Edits to a helical minibinder for an FAD-binding domain

How does a small protein hold a surface where oily side chains lie among arginines and lysines? It must shield the nonpolar groups from water while leaving the charges solvated or paired. Our target, an FAD-binding FR-type domain-containing protein from Actinomycetes, poses this problem to a minibinder of 63 residues.

Target sequence: MSKRGNLLESTAKSTIRAVYSRSMALPPERDHCPQFSARVTAVTDLTPAFRRVTITASEISDVALMGPDEYVGLFMPPPGQGLQMPDYAGLNPRSTLSRIPEASRPDLRWYTVREHRAALAEIDIDIVSRGHDGPGARWITRVKPGDPVGLRFQTAPYGSAPDVGHHVLIADETGLPGVLEILSAHKSDPELRFSAIVEVPSEDHVLPGTREAGIAVVCRGGDDPGSALAAELGQQQLGRIDYGWVCAEAKTAALGRRFLVKECDVPRRQVMSSGFWKVGRARL

Starting binder: MSKVIEEAVDLAEKAVDVEYENPKLSRRLRQQAAEILKKYFKEQGNSDETLEDLIYLFDFIMN

Folding the sequences together gives this model.
Amino acid sequence: MSKRGNLLESTAKSTIRAVYSRSMALPPERDHCPQFSARVTAVTDLTPAFRRVTITASEISDVALMGPDEYVGLFMPPPGQGLQMPDYAGLNPRSTLSRIPEASRPDLRWYTVREHRAALAEIDIDIVSRGHDGPGARWITRVKPGDPVGLRFQTAPYGSAPDVGHHVLIADETGLPGVLEILSAHKSDPELRFSAIVEVPSEDHVLPGTREAGIAVVCRGGDDPGSALAAELGQQQLGRIDYGWVCAEAKTAALGRRFLVKECDVPRRQVMSSGFWKVGRARL
Amino acid sequence: MSKVIEEAVDLAEKAVDVEYENPKLSRRLRQQAAEILKKYFKEQGNSDETLEDLIYLFDFIMN
């Protein structure tokens, strides 16, 4: 991209971001998102509905996570294919991903980093392995140690949070790993207080340590995403809230955001809300 | 900030004001703001692909 093209793009990005930041707390941005080829080294069942995937690449040793809830893009080759990584794109990795012929194009999905062992050049990610549809759900059933993958380190949305006060964390099973990481990272911080409410499909989706961390868990069973969460939020006595963090399926995330803004009077600019997935649609 | 950008900001703020009371109007206002921004930055030399990616990224975050 020409020097003039880079300046024009950067100016447009900053302006558009400024417009959107008036209505919500935005995740921080990386100037450059580390993106590289990697390899699966282990797959472990944590529960009947969650698998931990361990991934290695030498570049992982040099990545500094932006915060506890950082998420990565996972590039998953089609079945029986090697990995073909797209060219780097600073704004939208799908723009260069779409240039790869469909038959060899990897799928891209986003997952929270659970462990980052820089000395071993490894990360762990926890992936829902039952009850979901789509490329990630299909990939997690077939993945084996030795399989190639790609990684893109994106951002840690909790970086938008103030460093004091009462923080409310609302999620579903896809956001639960991020809730656990935020709570773990701040468990000894006297300036912060947390309330965490998580809706999962079933007890099989409750990760180890969830209730021990003080997370209010509700099961939706076969009901639509967000249905059990709505009832549980209405029963919470949260008091003053200084920051909201919502990561879930798009409709569930909208429900959590509405609750914080309209029922709890949290200013919109103090709520970070991200739809991690929507039925039939990939998260960016 | 140019008058064009200020218009887009005003539309985005109105969209936020009515987000829950009138979601259809809110969505139309956000779409209007996005079209204004795309037109403005396209006239500054940005590609359609770049502008669609930027609008998609931030619009997806809001939803």
């Amino acid at each position: 991209m020409s020097k003039r093209g880079n300046l024009l793009e950067s100016t447009a990005k900053s302006t558009i971001r400024a417009v959107y930041s008036r209505s919500m707390a935005l995740p921080p941005e990386r100037d450059h998102c580390p993106q590289f080829s990697a390899r699966v080294t282990a797959v472990t069942d944590l529960t009947p509905a969650f698998r931990r995937v361990t991934i290695t690449a030498s570049e992982i040793s040099d990545v500094a996570l932006m915060g506890p809830d950082e998420y990565v893009g996972l590039f998953m080759p089609p079945p029986g294919q090697g990995l073909q990584m797209p060219d780097y794109a600073g704004l939208n990795p799908r723009s260069t991903l779409s240039r790869i012929p469909e038959a060899s194009r990897p799928d891209l999905r986003w997952y929270t980093v659970r462990e980052h062992r820089a000395a071993l050049a490894e990360i762990d990610i926890d992936i829902v392995s039952r009850g979901h549809d789509g490329p990630g759900a299909r990939w997690i059933t077939r993945v084996k140690p030795g399989d190639p993958v790609g990684l893109r380190f994106q951002t840690a949305p909790y970086g938008s949070a103030p460093d004091v006060g009462h923080h409310v964390l609302i999620a579903d099973e896809t956001g639960l790993p991020g809730v656990l990481e935020i709570l773990s990272a701040h468990k000894s911080d006297p300036e912060l207080r947390f309330s965490a409410i998580v809706e999962v499909p079933s007890e099989d989706h409750v990760l180890p340590g969830t209730r021990e961390a003080g997370i209010a868990v509700v099961c939706r069973g076969g009901d639509d995403p967000g249905s059990a969460l709505a009832a549980e939020l209405g029963q919470q006595q949260l008091g003053r809230i200084d920051y909201g963090w919502v990561c879930a399926e798009a409709k569930t995330a909208a429900l959590g955001r509405r609750f914080l803004v309209k029922e709890c009077d949290v200013p919109r600019r103090q709520v970070m809300s991200s739809g991690f997935w929507k039925v039939g649609r990939a998260r960016l | 900030m140019s008058k064009v950008i200020e218009e887009a900001v005003d539309l985005a703020e109105k969209a936020v004001d009515v987000e829950y009371e009138n979601p259809k109007l809110s969505r139309r206002l956000r779409q209007q703001a996005a079209e204004i921004l795309k037109k403005y930055f396209k006239e500054q030399g940005n590609s359609d692909e770049t502008l669609e990616d930027l609008i998609y990224l931030f619009d997806f975050i809001m939803n």

Every structure and binding outcome here is computed rather than measured.

1. Q: The starting binder is our current lead. Its V16 (helix 1) touches target S23 and R268, N46 (a loop) touches target L8 and E9, and I61 (helix 3) touches target M24. Is it true, as a colleague thinks, that V16L, N46L and I61M together weaken binding?

A: No, predicted binding is stronger, and this mutant becomes the current lead. L16 adds target R22, and M61 adds target Y20 and P27. L46 keeps both neighbours but loses a hydrogen bond. Broader packing probably helps, though no single edit can take the credit.

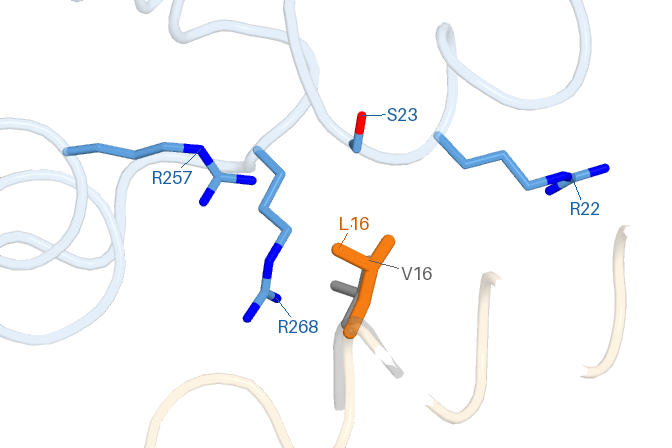
V16L beside target R22, S23, R257 and R268, with the old side chain gray, the new orange and target residues blue. The close-ups each come from a single predicted structure, whose polar contacts are dashed; the text counts only contacts that most of the models share.

2. Q: In helix 1, binder L16 touches target R22, S23 and R268, while binder Y20 hydrogen-bonds to target R257 and leans on R258 and K262. Which binds more strongly, the L16E, Y20D mutant or the current lead?

A: The current lead, by prediction. E16 forms salt bridges with target R257 and R268, and D20 with R258, but binder E19 loses its bridge to R268. Exposed ion pairs may not repay the lost packing.

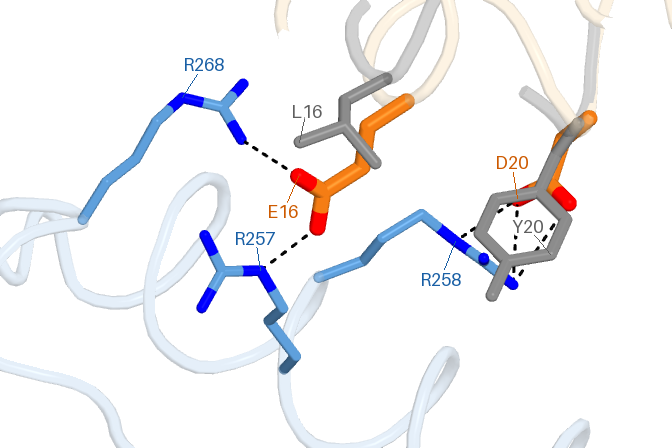
L16E and Y20D near target R257, R258 and R268, with the old binder laid onto the new pose.

3. Q: Binder D59, in helix 3, only grazes target Y20. What would you expect from D59V?

A: Expect roughly unchanged binding, so D59 stays. Valine also just brushes that ring, and binder Q44 gains a backbone hydrogen bond with target R4. Position 59 seems too loosely engaged here to matter much.

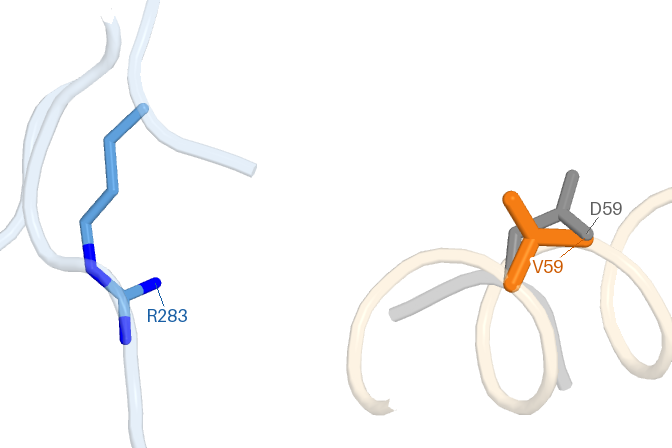
D59V with target R283.

4. Q: Binder E19, in helix 1, pairs with target R257 and R268, and binder Y20 contacts target R257, R258 and K262. Is my colleague right that E19G with Y20D binds more poorly?

A: Yes, predicted binding weakens, and both edits are dropped. G19 has no lasting contact, D20 still meets target R258 and K262, and binder V9 leaves target R22. Lost salt bridges, the missing ring or glycine's tendency to loosen helices could each contribute.

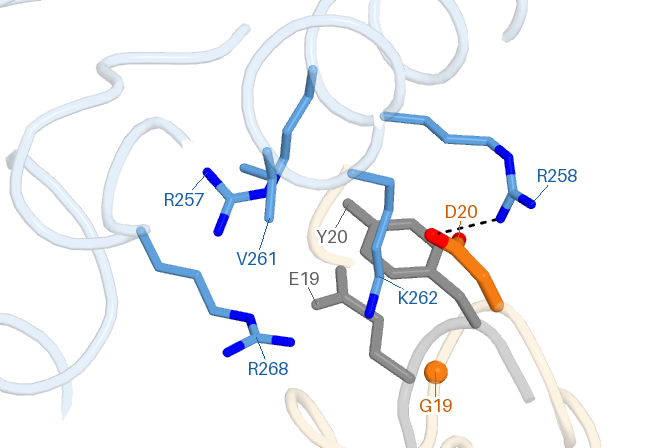
E19G and Y20D among target R257, R258, K262 and R268.

5. Q: Binder F41 (helix 2) rests on target A12 and T15, and F58 (helix 3) on target I16, V19 and Y20. The binder's terminal N63 has no regular partner. How does a mutant with F41V, F58Y and N63E compare with the current lead?

A: The current lead is predicted to bind more strongly and stays. The mutant cannot be placed reliably, so its contacts offer no explanation. Altering both phenylalanines may disturb nonpolar packing.

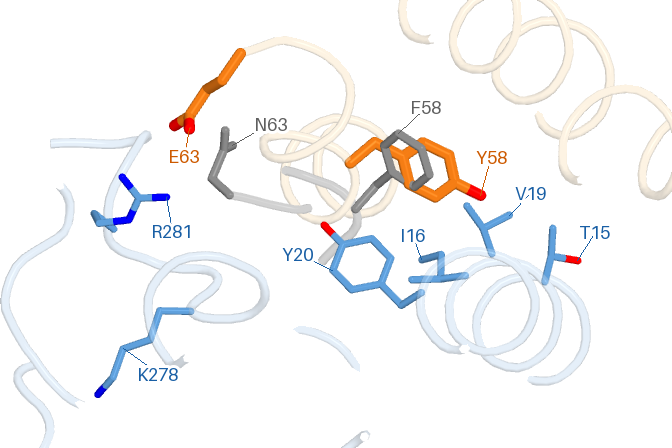
F58Y and N63E with target I16, V19, Y20, K278 and R281.

6. Q: Binder L16 touches target R22, S23 and R268. In helix 3, binder Y56 lacks a steady partner and M61 touches target Y20, M24 and P27. What should L16V, Y56D and M61I do together?

A: Expect similar binding, and the current lead stands. V16 gives up target R22, D56 skims target N92, and I61 just reaches target M24, L26 and S273. Undoing these two earlier edits costs little, which might point to L46 as useful, unless D56 compensates.

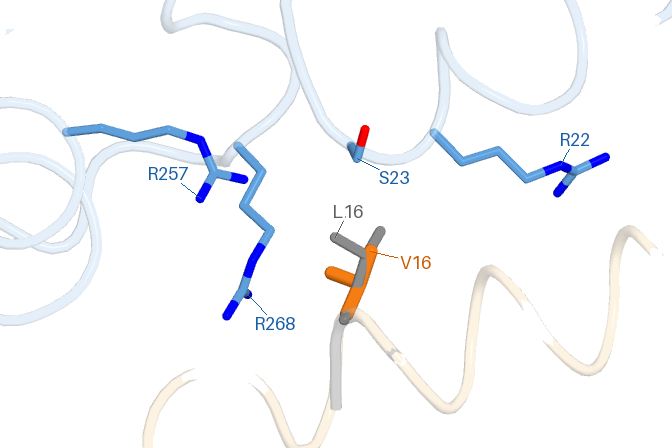
L16V beside target R22, S23, R257 and R268.

7. Q: Binder F60, in helix 3, lightly touches target G275. A colleague suspects that F60Y weakens binding; do you agree?

A: No, computed binding is comparable, and F60 stays. The tyrosine lies against target R283, but its added hydroxyl apparently brings no net benefit.

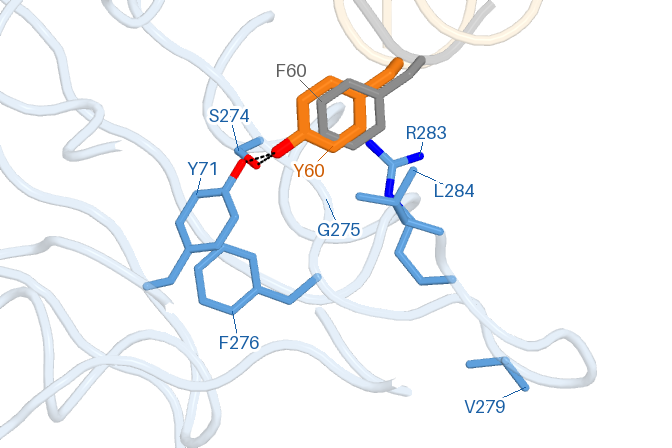
F60Y among target Y71, G275, F276 and R283.

8. Q: Binder Y20 meets target R257, R258 and K262; loop residue L46 meets target L8 and E9; F58 meets target I16, V19 and Y20. Which binds more strongly, the current lead or the Y20H, L46I, F58N mutant?

A: The current lead, by a wide predicted margin. No trustworthy pose emerges for the mutant. Putting a small, polar asparagine against a nonpolar patch is a plausible cause, but the other edits may share the blame.

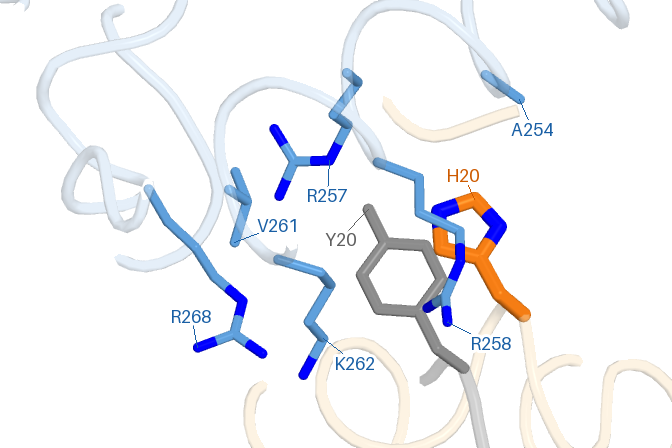
Y20H near target A254, R257, R258 and K262.

9. Q: Binder E13, in helix 1, forms a salt bridge with target R22, and binder M61 touches target Y20, M24 and P27. What would you expect from E13Q with M61F?

A: Expect stronger binding; both edits join the current lead. Q13 holds target R22 through a hydrogen bond, and F61 sits on target M24 and P27. A rigid ring may suit those nonpolar partners, although the edits' effects cannot be separated.

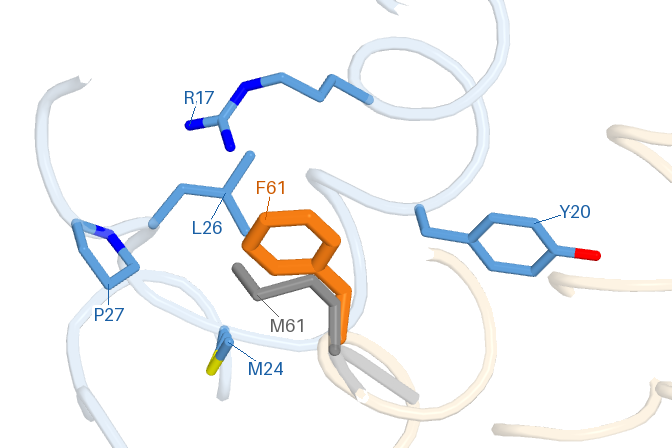
M61F beside target Y20, M24, L26 and P27.

10. Q: Binder M62, at the end of helix 3, lies against target Y20. Is it true that M62F binds more poorly?

A: No, modelled binding is about equal, and M62 stays. F62 makes only a glancing contact with target R281. The contacts do not explain why leaving target Y20 costs so little.

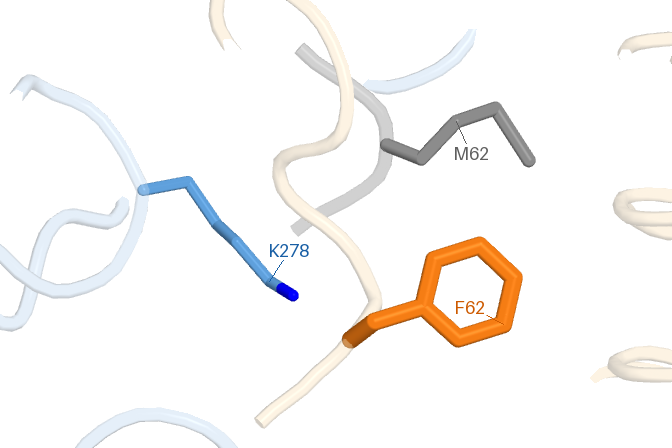
M62F near target K278, with the old binder laid onto the new pose.

11. Q: In helix 3, binder L54 nestles among target A12, K13, I16 and L91, and F60 now touches target F276. Set L54F with F60Y against the current lead: which binds more strongly?

A: The prediction favors the current lead. F54 meets target A12, T15 and I16, while Y60 touches target K278 and hydrogen-bonds to the backbone of G275. The binder shifts, and its F58 trades target I16 and Y20 for V19. Since F60Y alone is neutral in an earlier lead, bulk at 54 is the likelier cause.

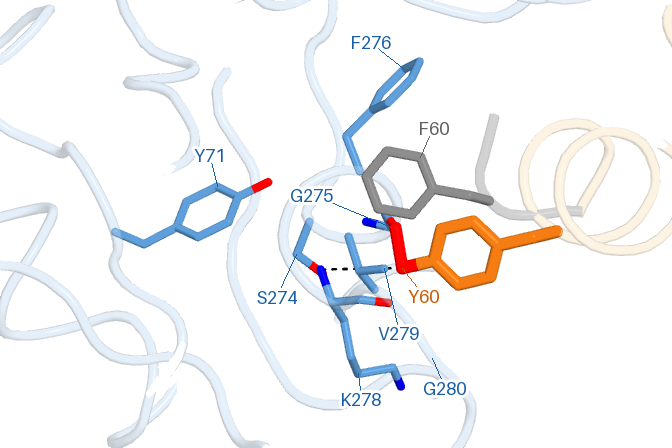
F60Y among target Y71, G275, F276 and K278.

12. Q: Binder L51, in helix 3, makes no consistent contact with the target. What would you expect from L51A?

A: Expect stronger binding, and A51 is carried forward. It has no steady target partner either, yet binder L37 gains target I16 and V19, and binder I55 gains I16, while binder Y20 loses its hydrogen bond to target R257. The smaller side chain may let the helices settle closer to the target.

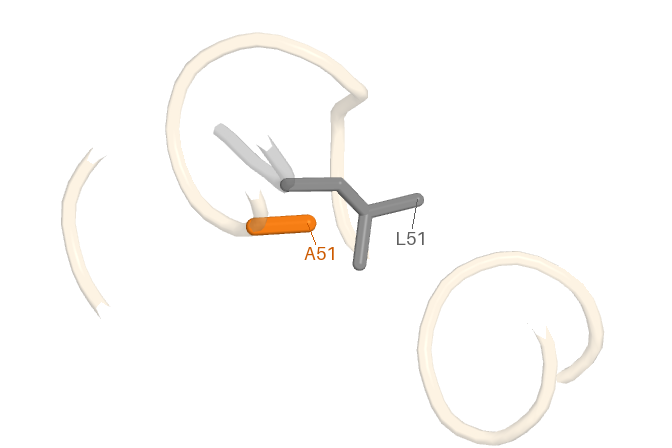
L51A, with no target residue close enough to draw.

13. Q: Binder A12, in helix 1, scarcely reaches target V19. My colleague thinks A12L weakens binding; what is your view?

A: Predicted binding is far stronger, and this mutant becomes the current lead. L12 presses on target Y20, binder I5 and V9 gain target V19, and binder E6 pairs with target R22. Binder L16 loses target R22, and polar links from L16 and E19 to target R268 disappear. Better nonpolar contact along helix 1 seems to outweigh these losses.

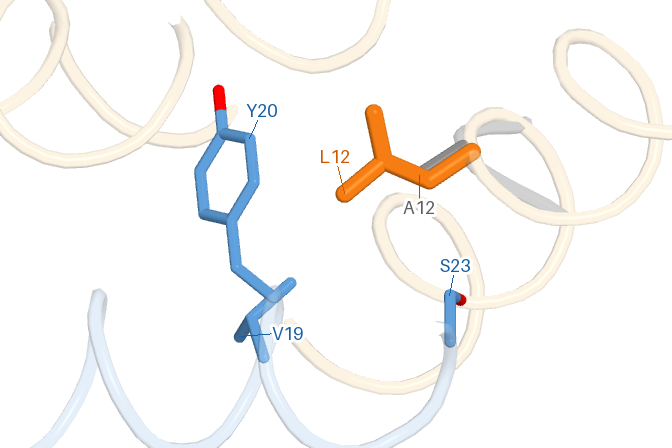
A12L beside target V19, Y20 and S23, with the old binder laid onto the new pose.

14. Q: Binder L54 still touches target A12, K13, I16 and L91, and binder M62 now rests on target Y20 and M24. Which binds more strongly, L54F with M62F or the current lead?

A: The current lead, as computed. Both rings keep the old partners, F54 adding target E9 and F62 target S23. However, binder D53 and D59 lose hydrogen bonds to target N92 and Y20, respectively. M62F alone is neutral in an earlier lead, so crowding at 54 is again the suspect.

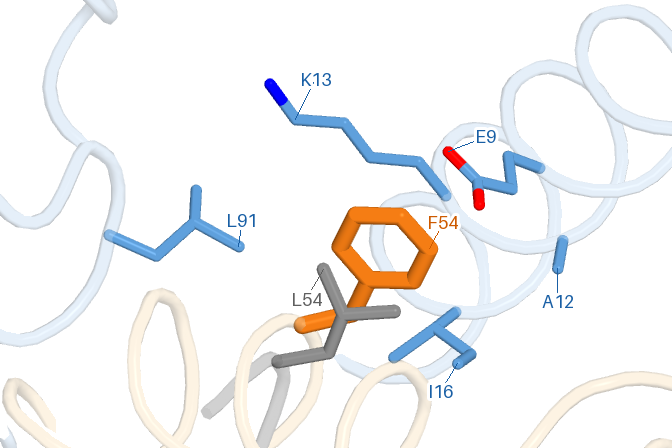
L54F among target E9, A12, K13, I16 and L91.

15. Q: Binder F60 now lies against target W110 and R283, with a backbone hydrogen bond to the latter. What would you expect from F60N?

A: Expect weaker binding, so F60 stays. N60 finds no stable partner, and contacts along helix 1 rearrange. Asparagine is probably too small and polar to replace a ring against tryptophan and arginine.

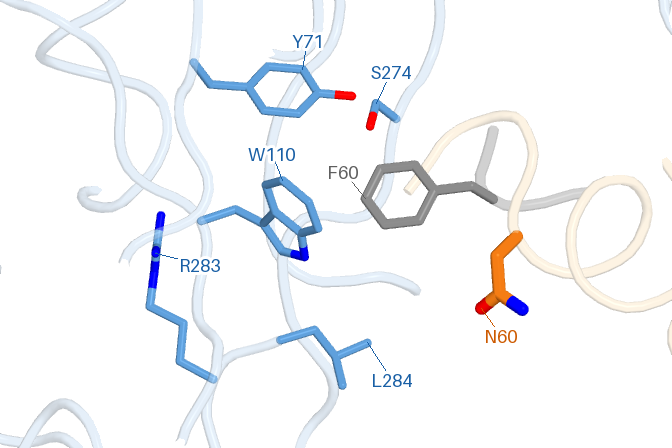
F60N near target Y71, W110, R283 and L284.

The best design is mutant 13, which carries A12L, E13Q, V16L, N46L, L51A and I61F relative to the start. It is predicted to bind far more strongly than the starting binder, with a confidently modelled interface.

Final binder: MSKVIEEAVDLLQKALDVEYENPKLSRRLRQQAAEILKKYFKEQGLSDETAEDLIYLFDFFMN

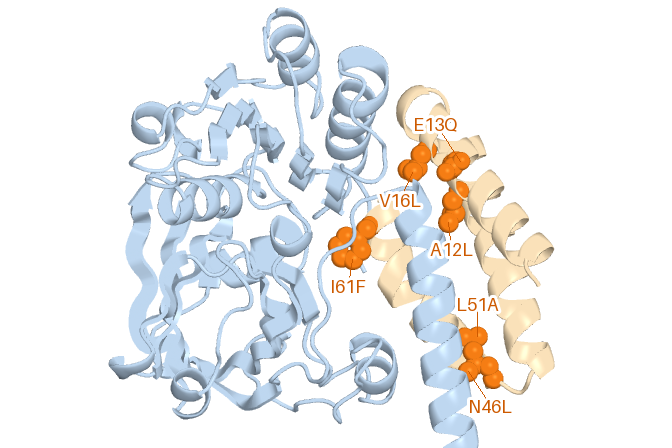
The final complex, with the target pale blue, the binder pale orange and side chains that differ from the start as orange spheres.

What does this target want? The predictions favor a nonpolar face against the target helix bearing A12, I16, V19 and Y20, supplied by binder I5, V9, L12, L37, F41, L54, I55 and F58. Size matters: leucine is favored over alanine at 12, alanine over leucine at 51, and probably leucine over phenylalanine at 54. They also favor an aromatic ring at binder 60, facing target W110 and R283, and, less certainly, phenylalanine at 61 and tyrosine at 20.

Around this core, binder E6, D17, E19 and E21 pair with target arginines. The predictions argue against trading packing side chains for additional acids, or replacing interface rings with small polar groups, though much of that evidence comes from combined edits.